# Reading the interface between a nanobody and a glutaredoxin

The target is a glutaredoxin from Alphaproteobacteria: MTDIKTAIKDLITTNDVVVYMRGTPNAPRCGFSATVVEIMKRVGAPYTAVNADENHDHWEALAEINDWPTMPQIFVKGEFIGGCDILREMYQSGELEQLLHDKGVTHTHGGHDHGHGGGCCGGH

The starting binder is a nanobody (VHH) of 121 residues: QVQLVESGGGLVQPGGSLRLSCAASGFTFSESAMNWVRQPPGKGLEWVSDIWYEDNWRTYVDSVEGRFTIIRDNDKKMVYLQMTSLKTEDTAVYYCAKDSDEPYEDPFVHEGQGTQVTVSS

Predicted structure:
Amino acid sequence: MTDIKTAIKDLITTNDVVVYMRGTPNAPRCGFSATVVEIMKRVGAPYTAVNADENHDHWEALAEINDWPTMPQIFVKGEFIGGCDILREMYQSGELEQLLHDKGVTHTHGGHDHGHGGGCCGGH
Amino acid sequence: QVQLVESGGGLVQPGGSLRLSCAASGFTFSESAMNWVRQPPGKGLEWVSDIWYEDNWRTYVDSVEGRFTIIRDNDKKMVYLQMTSLKTEDTAVYYCAKDSDEPYEDPFVHEGQGTQVTVSS
């Protein structure tokens, strides 16, 4: 019973990025989860995915722990970041890449992609 | 009251193209992310693509990226799926859907009967 919270804590603290989602990265079951997978792909950050549809015990515990009943849920270095909407906003503002950088998480510096015509901005 | 009516399916050969249409009503279309999902023979629903309502952010399942394009027209309350380079594994009933955030349940609200796409030699 209390073992599930320990298992969750172990998972999110021993992996740099953990994404709880509907379905799997190759077969997301909702657009929210698919968006998170796409964001992680664009920033080039490796992550551990947990299929919440096959891990209802994790889902129920996380809903309680985070007061957040829906999927996806994203963790970086053991810290709950939020769901799809928050992650998308952080990606679009550049805050997600800054967070990953600040926490020492491996990622490609591809940034927020906003098209194919312009050069990269001058900001650093 | 949500109504989603899909059309445009058919039988095509591998490598062919189709454009699916979805007419939507009964909800605030311009404030809803819209999706295409599909059900291959003997399998459950698979998410295919979505399009956001304000900035037209689009995502695709890996197997269709580069081949399918999701399009929305807020004035007409329409969603389209332009499919090219079709493969036999794309054979499925296709549904358009709006997102549902109900935990543990079907992640999509889809009210239509879908449209059959069959890719076969």

Residues are numbered sequentially along each chain, without an antibody numbering scheme.

At the centre of the site, a target loop carrying R22, P28, R29 and C30 leads into a helix that begins with G31 and F32 and continues through T35, E38 and R42. On one flank lie the target's helical residues C84, D85, R88, Y91 and Q92. On the other lie its helical H56, W59 and E60, together with loop residues P69 and T70.

Binder residues from W47 to E65 mainly meet the central helix and the R88 flank, while the binder's long loop, from D99 to F108, reaches F32, the R29 loop and the W59 flank. Each round mutates the best design so far, called the parent sequence. Every structure and every effect on binding described here is a computed prediction, and none has been measured.

## Round 1: W57F

Following W57F, the target is predicted to be bound about as well as by the parent sequence. The binder's tryptophan spans two target helices, touching I39 and R42 on one and Y91 and Q92 on the other. The smaller phenylalanine lies along just the first, against T35, E38, I39 and R42. The contacts gained may offset those lost. W57 stays.

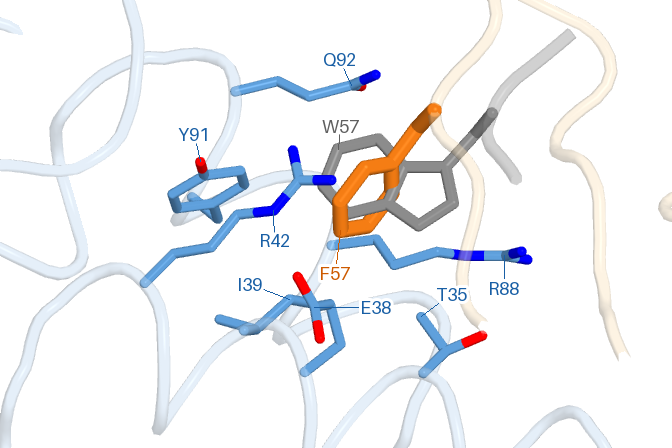
W57F beside target I39, R42, Y91 and Q92, with the old side chain gray, the new one orange and target residues blue. Dashes in these pictures mark polar contacts in a single prediction; only those that persist from model to model count as bonds in the text.

## Round 2: W52S/P107Y

Should W52S/P107Y be adopted, the target is expected to be held far more weakly. In the parent, W52 rests against target R88, and P107 against target R22, R29 and C30. The mutant cannot be placed reliably, so its contacts are unknown. Serine removes a broad ring, while tyrosine adds bulk and releases proline's restraint on the backbone. Either could be responsible, and neither is kept.

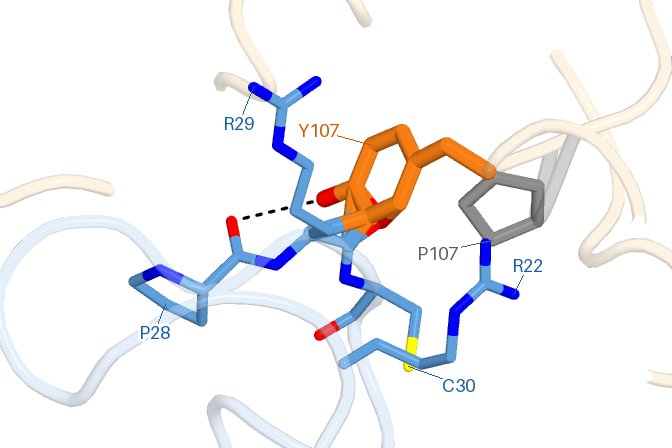
P107Y with target R22, P28, R29 and C30.

## Round 3: Y104L

The modelled interaction of the Y104L variant loses strength against the parent sequence. Y104 lies against target W59 and E60, and leucine reaches both, plus H56. Touching more residues need not mean fitting better: a flat ring with a polar tip probably suits this partly aromatic, partly charged patch better than a branched hydrocarbon does. Y104 stays.

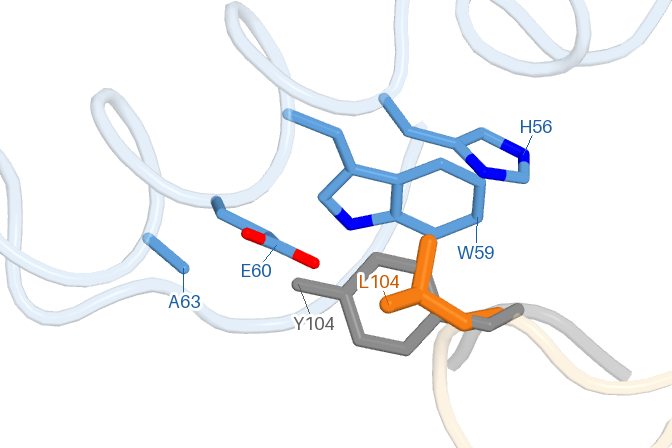
Y104L with target H56, W59, E60 and A63.

## Round 4: T59S

There is reason to expect that T59S makes binding neither much stronger nor much weaker. The binder's threonine sits against target E38, whereas serine only grazes A34, T35 and E38 on the central helix. The threonine methyl group appears to contribute little in this setting. The parent is unchanged.

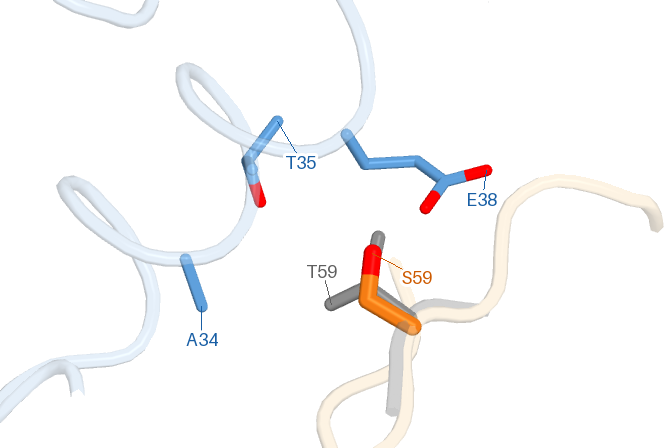
T59S with target A34, T35 and E38.

## Round 5: D50T/F108I

The D50T/F108I mutant is predicted to bind the target more avidly than the parent sequence. T50 keeps the aspartate's contact with target G31 but gives up its hydrogen bond to T35. I108 keeps the phenylalanine's contact with target C30 and leaves R29. Elsewhere, binder W52 reaches target C84, and binder D99 gains contact with target C30 and a hydrogen bond to the G31 backbone.

Shedding a charge and some bulk may let the binder settle better around the start of the central helix, although the two effects cannot be separated. Both mutations enter the parent sequence.

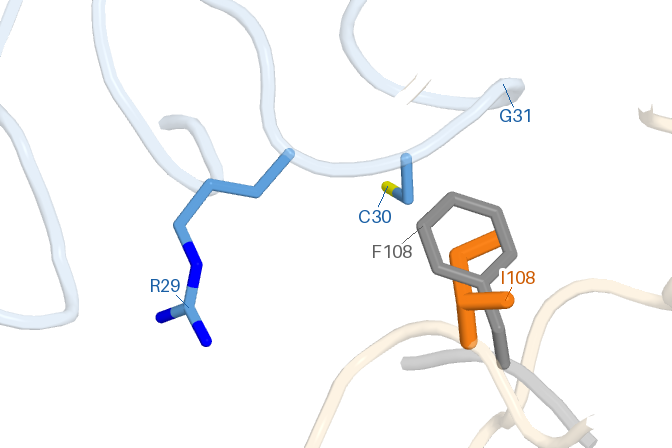
F108I with target R29, C30 and G31.

## Round 6: P107D

Following P107D, predicted binding is far worse than the parent's. Proline fits against target R22, R29 and C30, while aspartate only brushes R22, C30 and M71. Binder D99 also loses its hold on target C30 and G31, including the hydrogen bond to G31.

An acid near arginines looks attractive on paper, yet no salt bridge appears. Proline's shape and rigidity probably matter more, helping to position the surrounding binder loop. P107 stays.

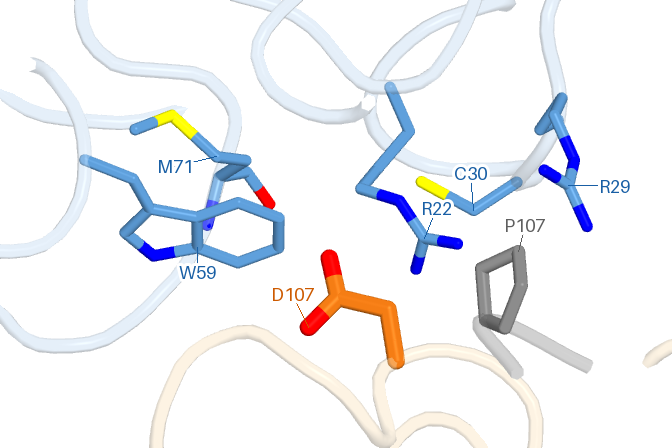
P107D with target R22, R29, C30 and M71.

## Round 7: P103F

With P103F in place, the target is expected to be held more weakly. P103 touches both W59 and P69 of the target, but phenylalanine retains only P69. Further along the binder loop, I108 gains target R29 and P107 loses target C30. This suggests that replacing the compact proline shifts the way the loop sits. P103 stays.

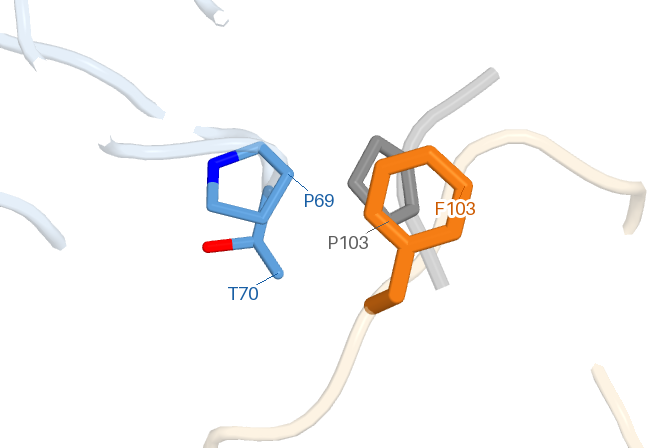
P103F with target P69 and T70, the old binder laid onto the new pose.

## Round 8: D99V/E105W

The computed interaction of the D99V/E105W variant loses a great deal of strength against the parent. Binder D99 had hydrogen bonded to the backbone of target G31 and F32, and binder E105 had made a backbone hydrogen bond with target R22. No trustworthy arrangement emerges for the mutant.

The first turn of a helix exposes backbone NH groups, which a carboxylate can satisfy and a valine side chain cannot. That is a plausible cause, but the bulky tryptophan may also contribute. Both mutations are dropped.

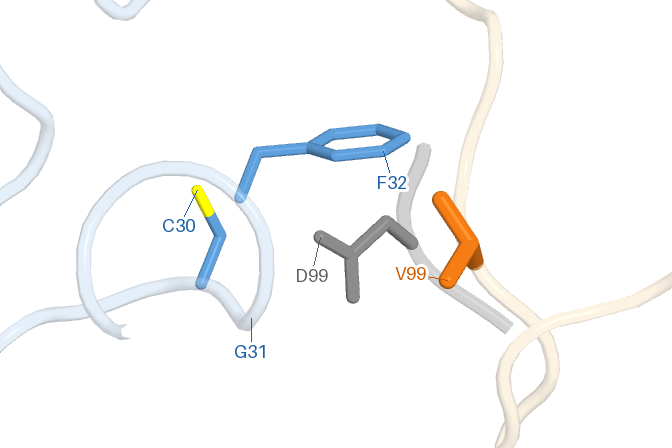
D99V with target C30, G31 and F32.

## Round 9: D99E

D99E can be expected to leave binding about where it is. Glutamate preserves the hydrogen bonds to the backbone of target G31 and F32 and still touches C30 and F32, so the longer acid seems able to do the same job. Elsewhere, binder T59 gains contact with target T35, binder E54 loses a salt bridge to target R88, and binder E65 comes near the like charge of target E38. With no net benefit, D99 stays.

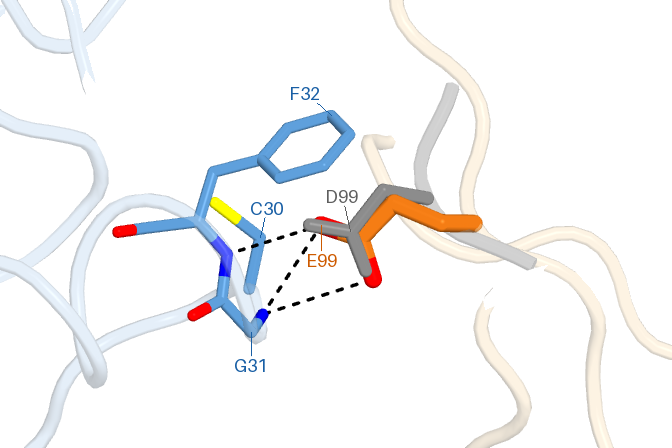
D99E with target C30, G31 and F32.

## Round 10: Y53S/D101M/P103F

The Y53S/D101M/P103F mutant should, by prediction, bind less avidly than the parent sequence. Y53 had only skimmed target R88, and D101 target F32 and T70; their replacements find no lasting contact. F103 again keeps target P69 without W59, and binder D99 loses its contacts with target C30 and G31.

P103F was unfavourable alone and could account for the result, which leaves the other two mutations hard to judge. None is kept.

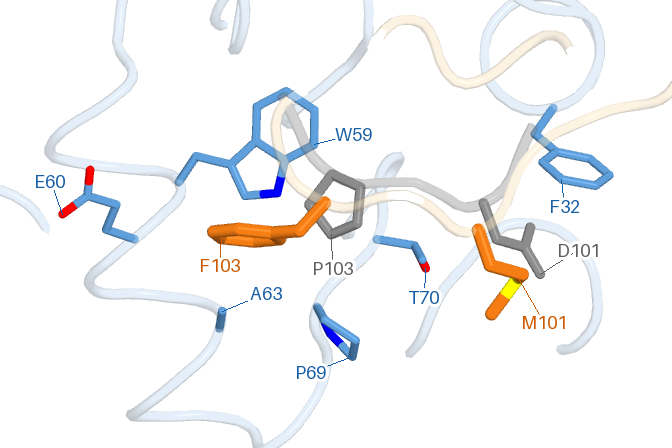
P103F and D101M with target F32, W59, P69 and T70.

## Round 11: Y104G

Following Y104G, the target is predicted to be bound less well than by the parent. Tyrosine here covers target H56, W59 and E60, whereas glycine makes no stable contact. Binder P103 also loses target P69, and binder D99 no longer rests against target G31, although binder I108 picks up target R29. As with leucine, loss of the ring is the likely cost, perhaps compounded by glycine's flexibility. Y104 stays.

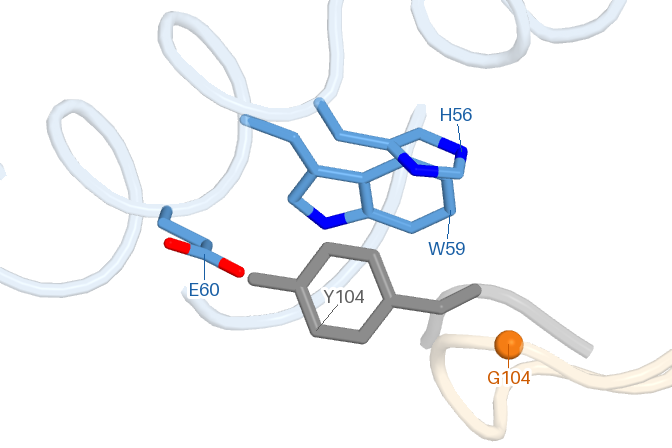
Y104G with target H56, W59 and E60.

## Round 12: T50S/D99L

Should T50S/D99L be adopted, the modelled hold on the target becomes far weaker. Both parent residues touch target G31, and D99 also bonds to the backbone there and at F32. The mutant's placement is too uncertain to read contacts from. Leucine, like valine, has no side-chain hydrogen bond acceptor, which points to position 99 without clearing T50S. The parent is unchanged.

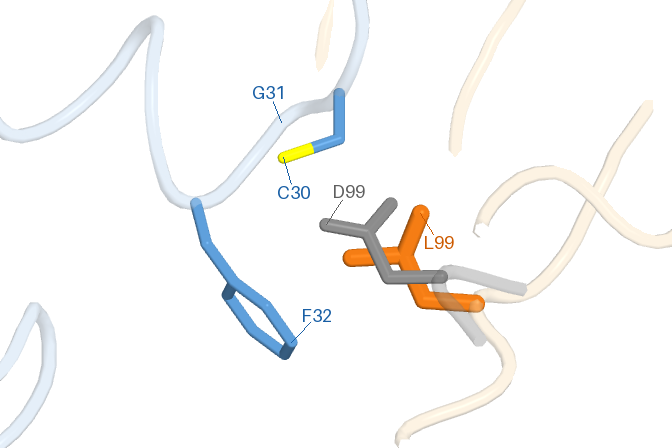
D99L with target C30, G31 and F32.

## Round 13: W52H

The predicted interaction of the W52H variant gains strength over the parent sequence. Histidine keeps tryptophan's contacts with target F32, T35 and R88 and its hydrogen bond to T35. It gives up C84 but adds a hydrogen bond to R88. With two ring nitrogens, histidine can both donate and accept, which may suit this polar spot between helices.

Nearby, binder A33 meets target F32, binder T59 meets target A34, and binder W57 bonds to target E38. The gain comes despite binder E54 losing its salt bridge to target R88, and binder D99 losing target C30 and the bond to G31. W52H is carried forward.

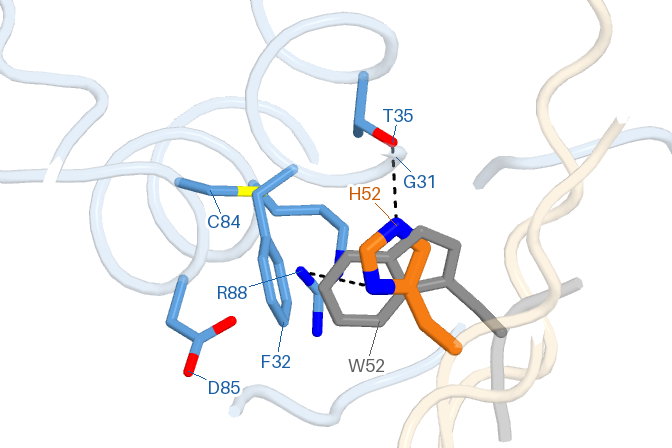
W52H with target F32, T35, C84 and R88.

## Round 14: E54R/D101I/I108L

There is reason to expect that E54R/D101I/I108L makes binding stronger. I101 lies against target F32, where aspartate had no steady contact, and L108 touches target R29 in place of C30. Binder P107 also leaves target C30, and binder E65 approaches target E38. Neither residue at binder position 54 engages the target consistently.

Covering a phenyl ring with a hydrophobic side chain is an appealing explanation, but no variant isolates it, and the contacts reveal no role for R54. All three mutations join the parent sequence.

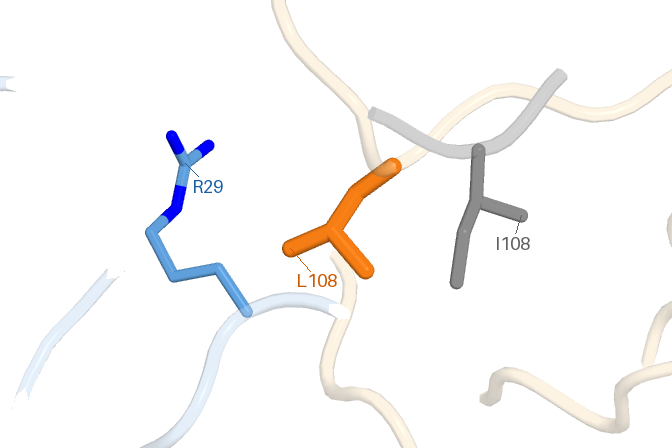
I108L with target R29, the old binder laid onto the new pose.

## Round 15: H52Y

The H52Y mutant is expected to bind less avidly than the parent. Tyrosine behaves much like the earlier tryptophan: it touches target F32, T35, C84 and R88 and bonds to T35, but lacks histidine's bond to R88. Binder A33 also loses target F32, and binder Y53 loses its contact and hydrogen bond with target D85. A small polar ring apparently serves both this position and its neighbours better. H52 stays.

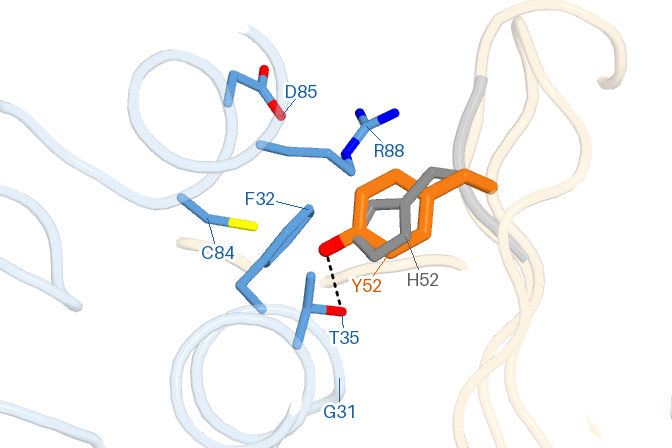
H52Y with target F32, T35, C84, D85 and R88.

## Round 16: D99F

Following D99F, computed binding is worse than the parent's. By now D99 simply rests against target F32. Phenylalanine keeps that contact and adds C30, binder P107 regains target C30, and binder E65 moves away from target E38. These contacts do not explain the loss, though a large nonpolar group may be a poor neighbour for the polar end of a helix. D99 stays.

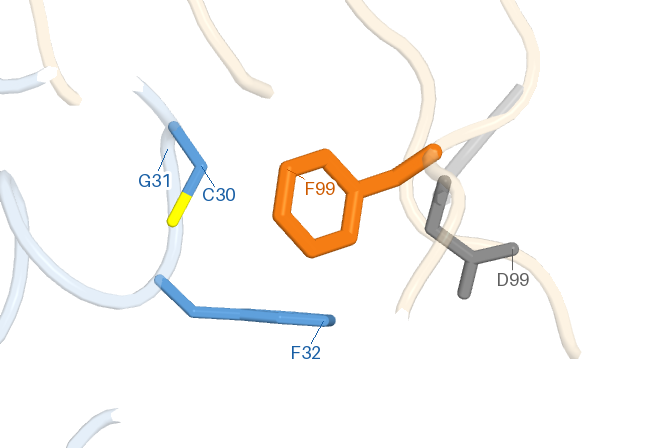
D99F with target C30, G31 and F32.

## Round 17: D99S/P107A

Should D99S/P107A be adopted, the target is predicted to be held more weakly. Serine keeps the aspartate's contact with target F32, but alanine touches target C30 in place of proline's R22 and R29. Binder I101 gains target T70, while salt bridges disappear between binder D106 and target R29 and between binder D62 and target K41. A loop loosened by the loss of proline would agree with round 6, although D99S may share the blame. Neither is kept.

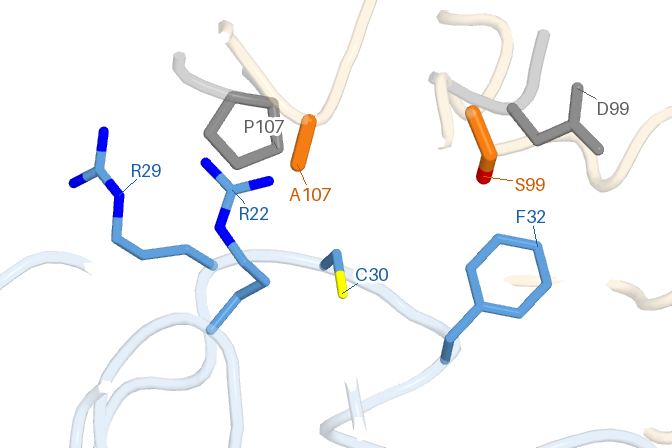
P107A and D99S with target R22, R29, C30 and F32.

## The final design

The best design is the one from round 14: QVQLVESGGGLVQPGGSLRLSCAASGFTFSESAMNWVRQPPGKGLEWVSTIHYRDNWRTYVDSVEGRFTIIRDNDKKMVYLQMTSLKTEDTAVYYCAKDSIEPYEDPLVHEGQGTQVTVSS

It differs from the start by D50T/W52H/E54R/D101I/F108L. Its predicted binding is far better than that of the starting nanobody, and its interface is modelled with confidence.

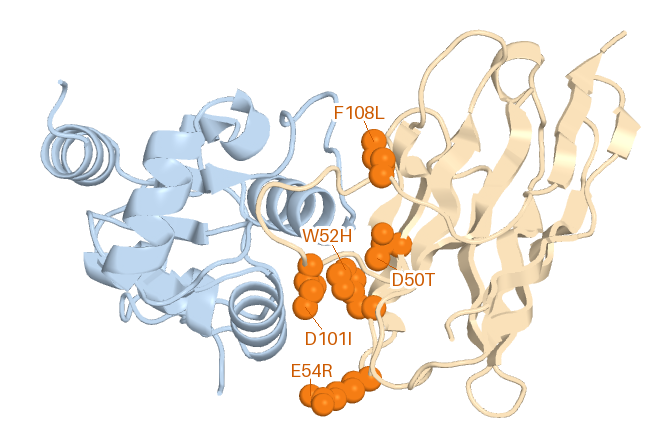
The whole final complex, with the target pale blue, the binder pale orange and the side chains that differ from the start as orange spheres.

## What this target wants from a binder

Between the central helix and the R88 flank, the predictions favour histidine at binder position 52, bonding to both T35 and R88 of the target. An aromatic ring at binder position 57 covers the helix, with tryptophan and phenylalanine about equal, and either threonine or serine serves at 59. Binder D55, D62 and D106 form salt bridges with target R88, K41 and R29 respectively, and binder W47 lies over the start of the helix, although these positions were never varied.

In the binder's long loop, the predictions favour an acid at 99 near target F32, proline at 103 and 107, and tyrosine at 104 against target H56, W59 and E60. Aliphatic residues at 101 and 108, like threonine at 50 and arginine at 54, are supported only as parts of combined mutations.

The changes to avoid, on these predictions, are a hydrophobic residue at 99, a larger ring in place of H52, loss of the ring at 104, and replacement of either loop proline, even where a nearby target charge seems to invite it.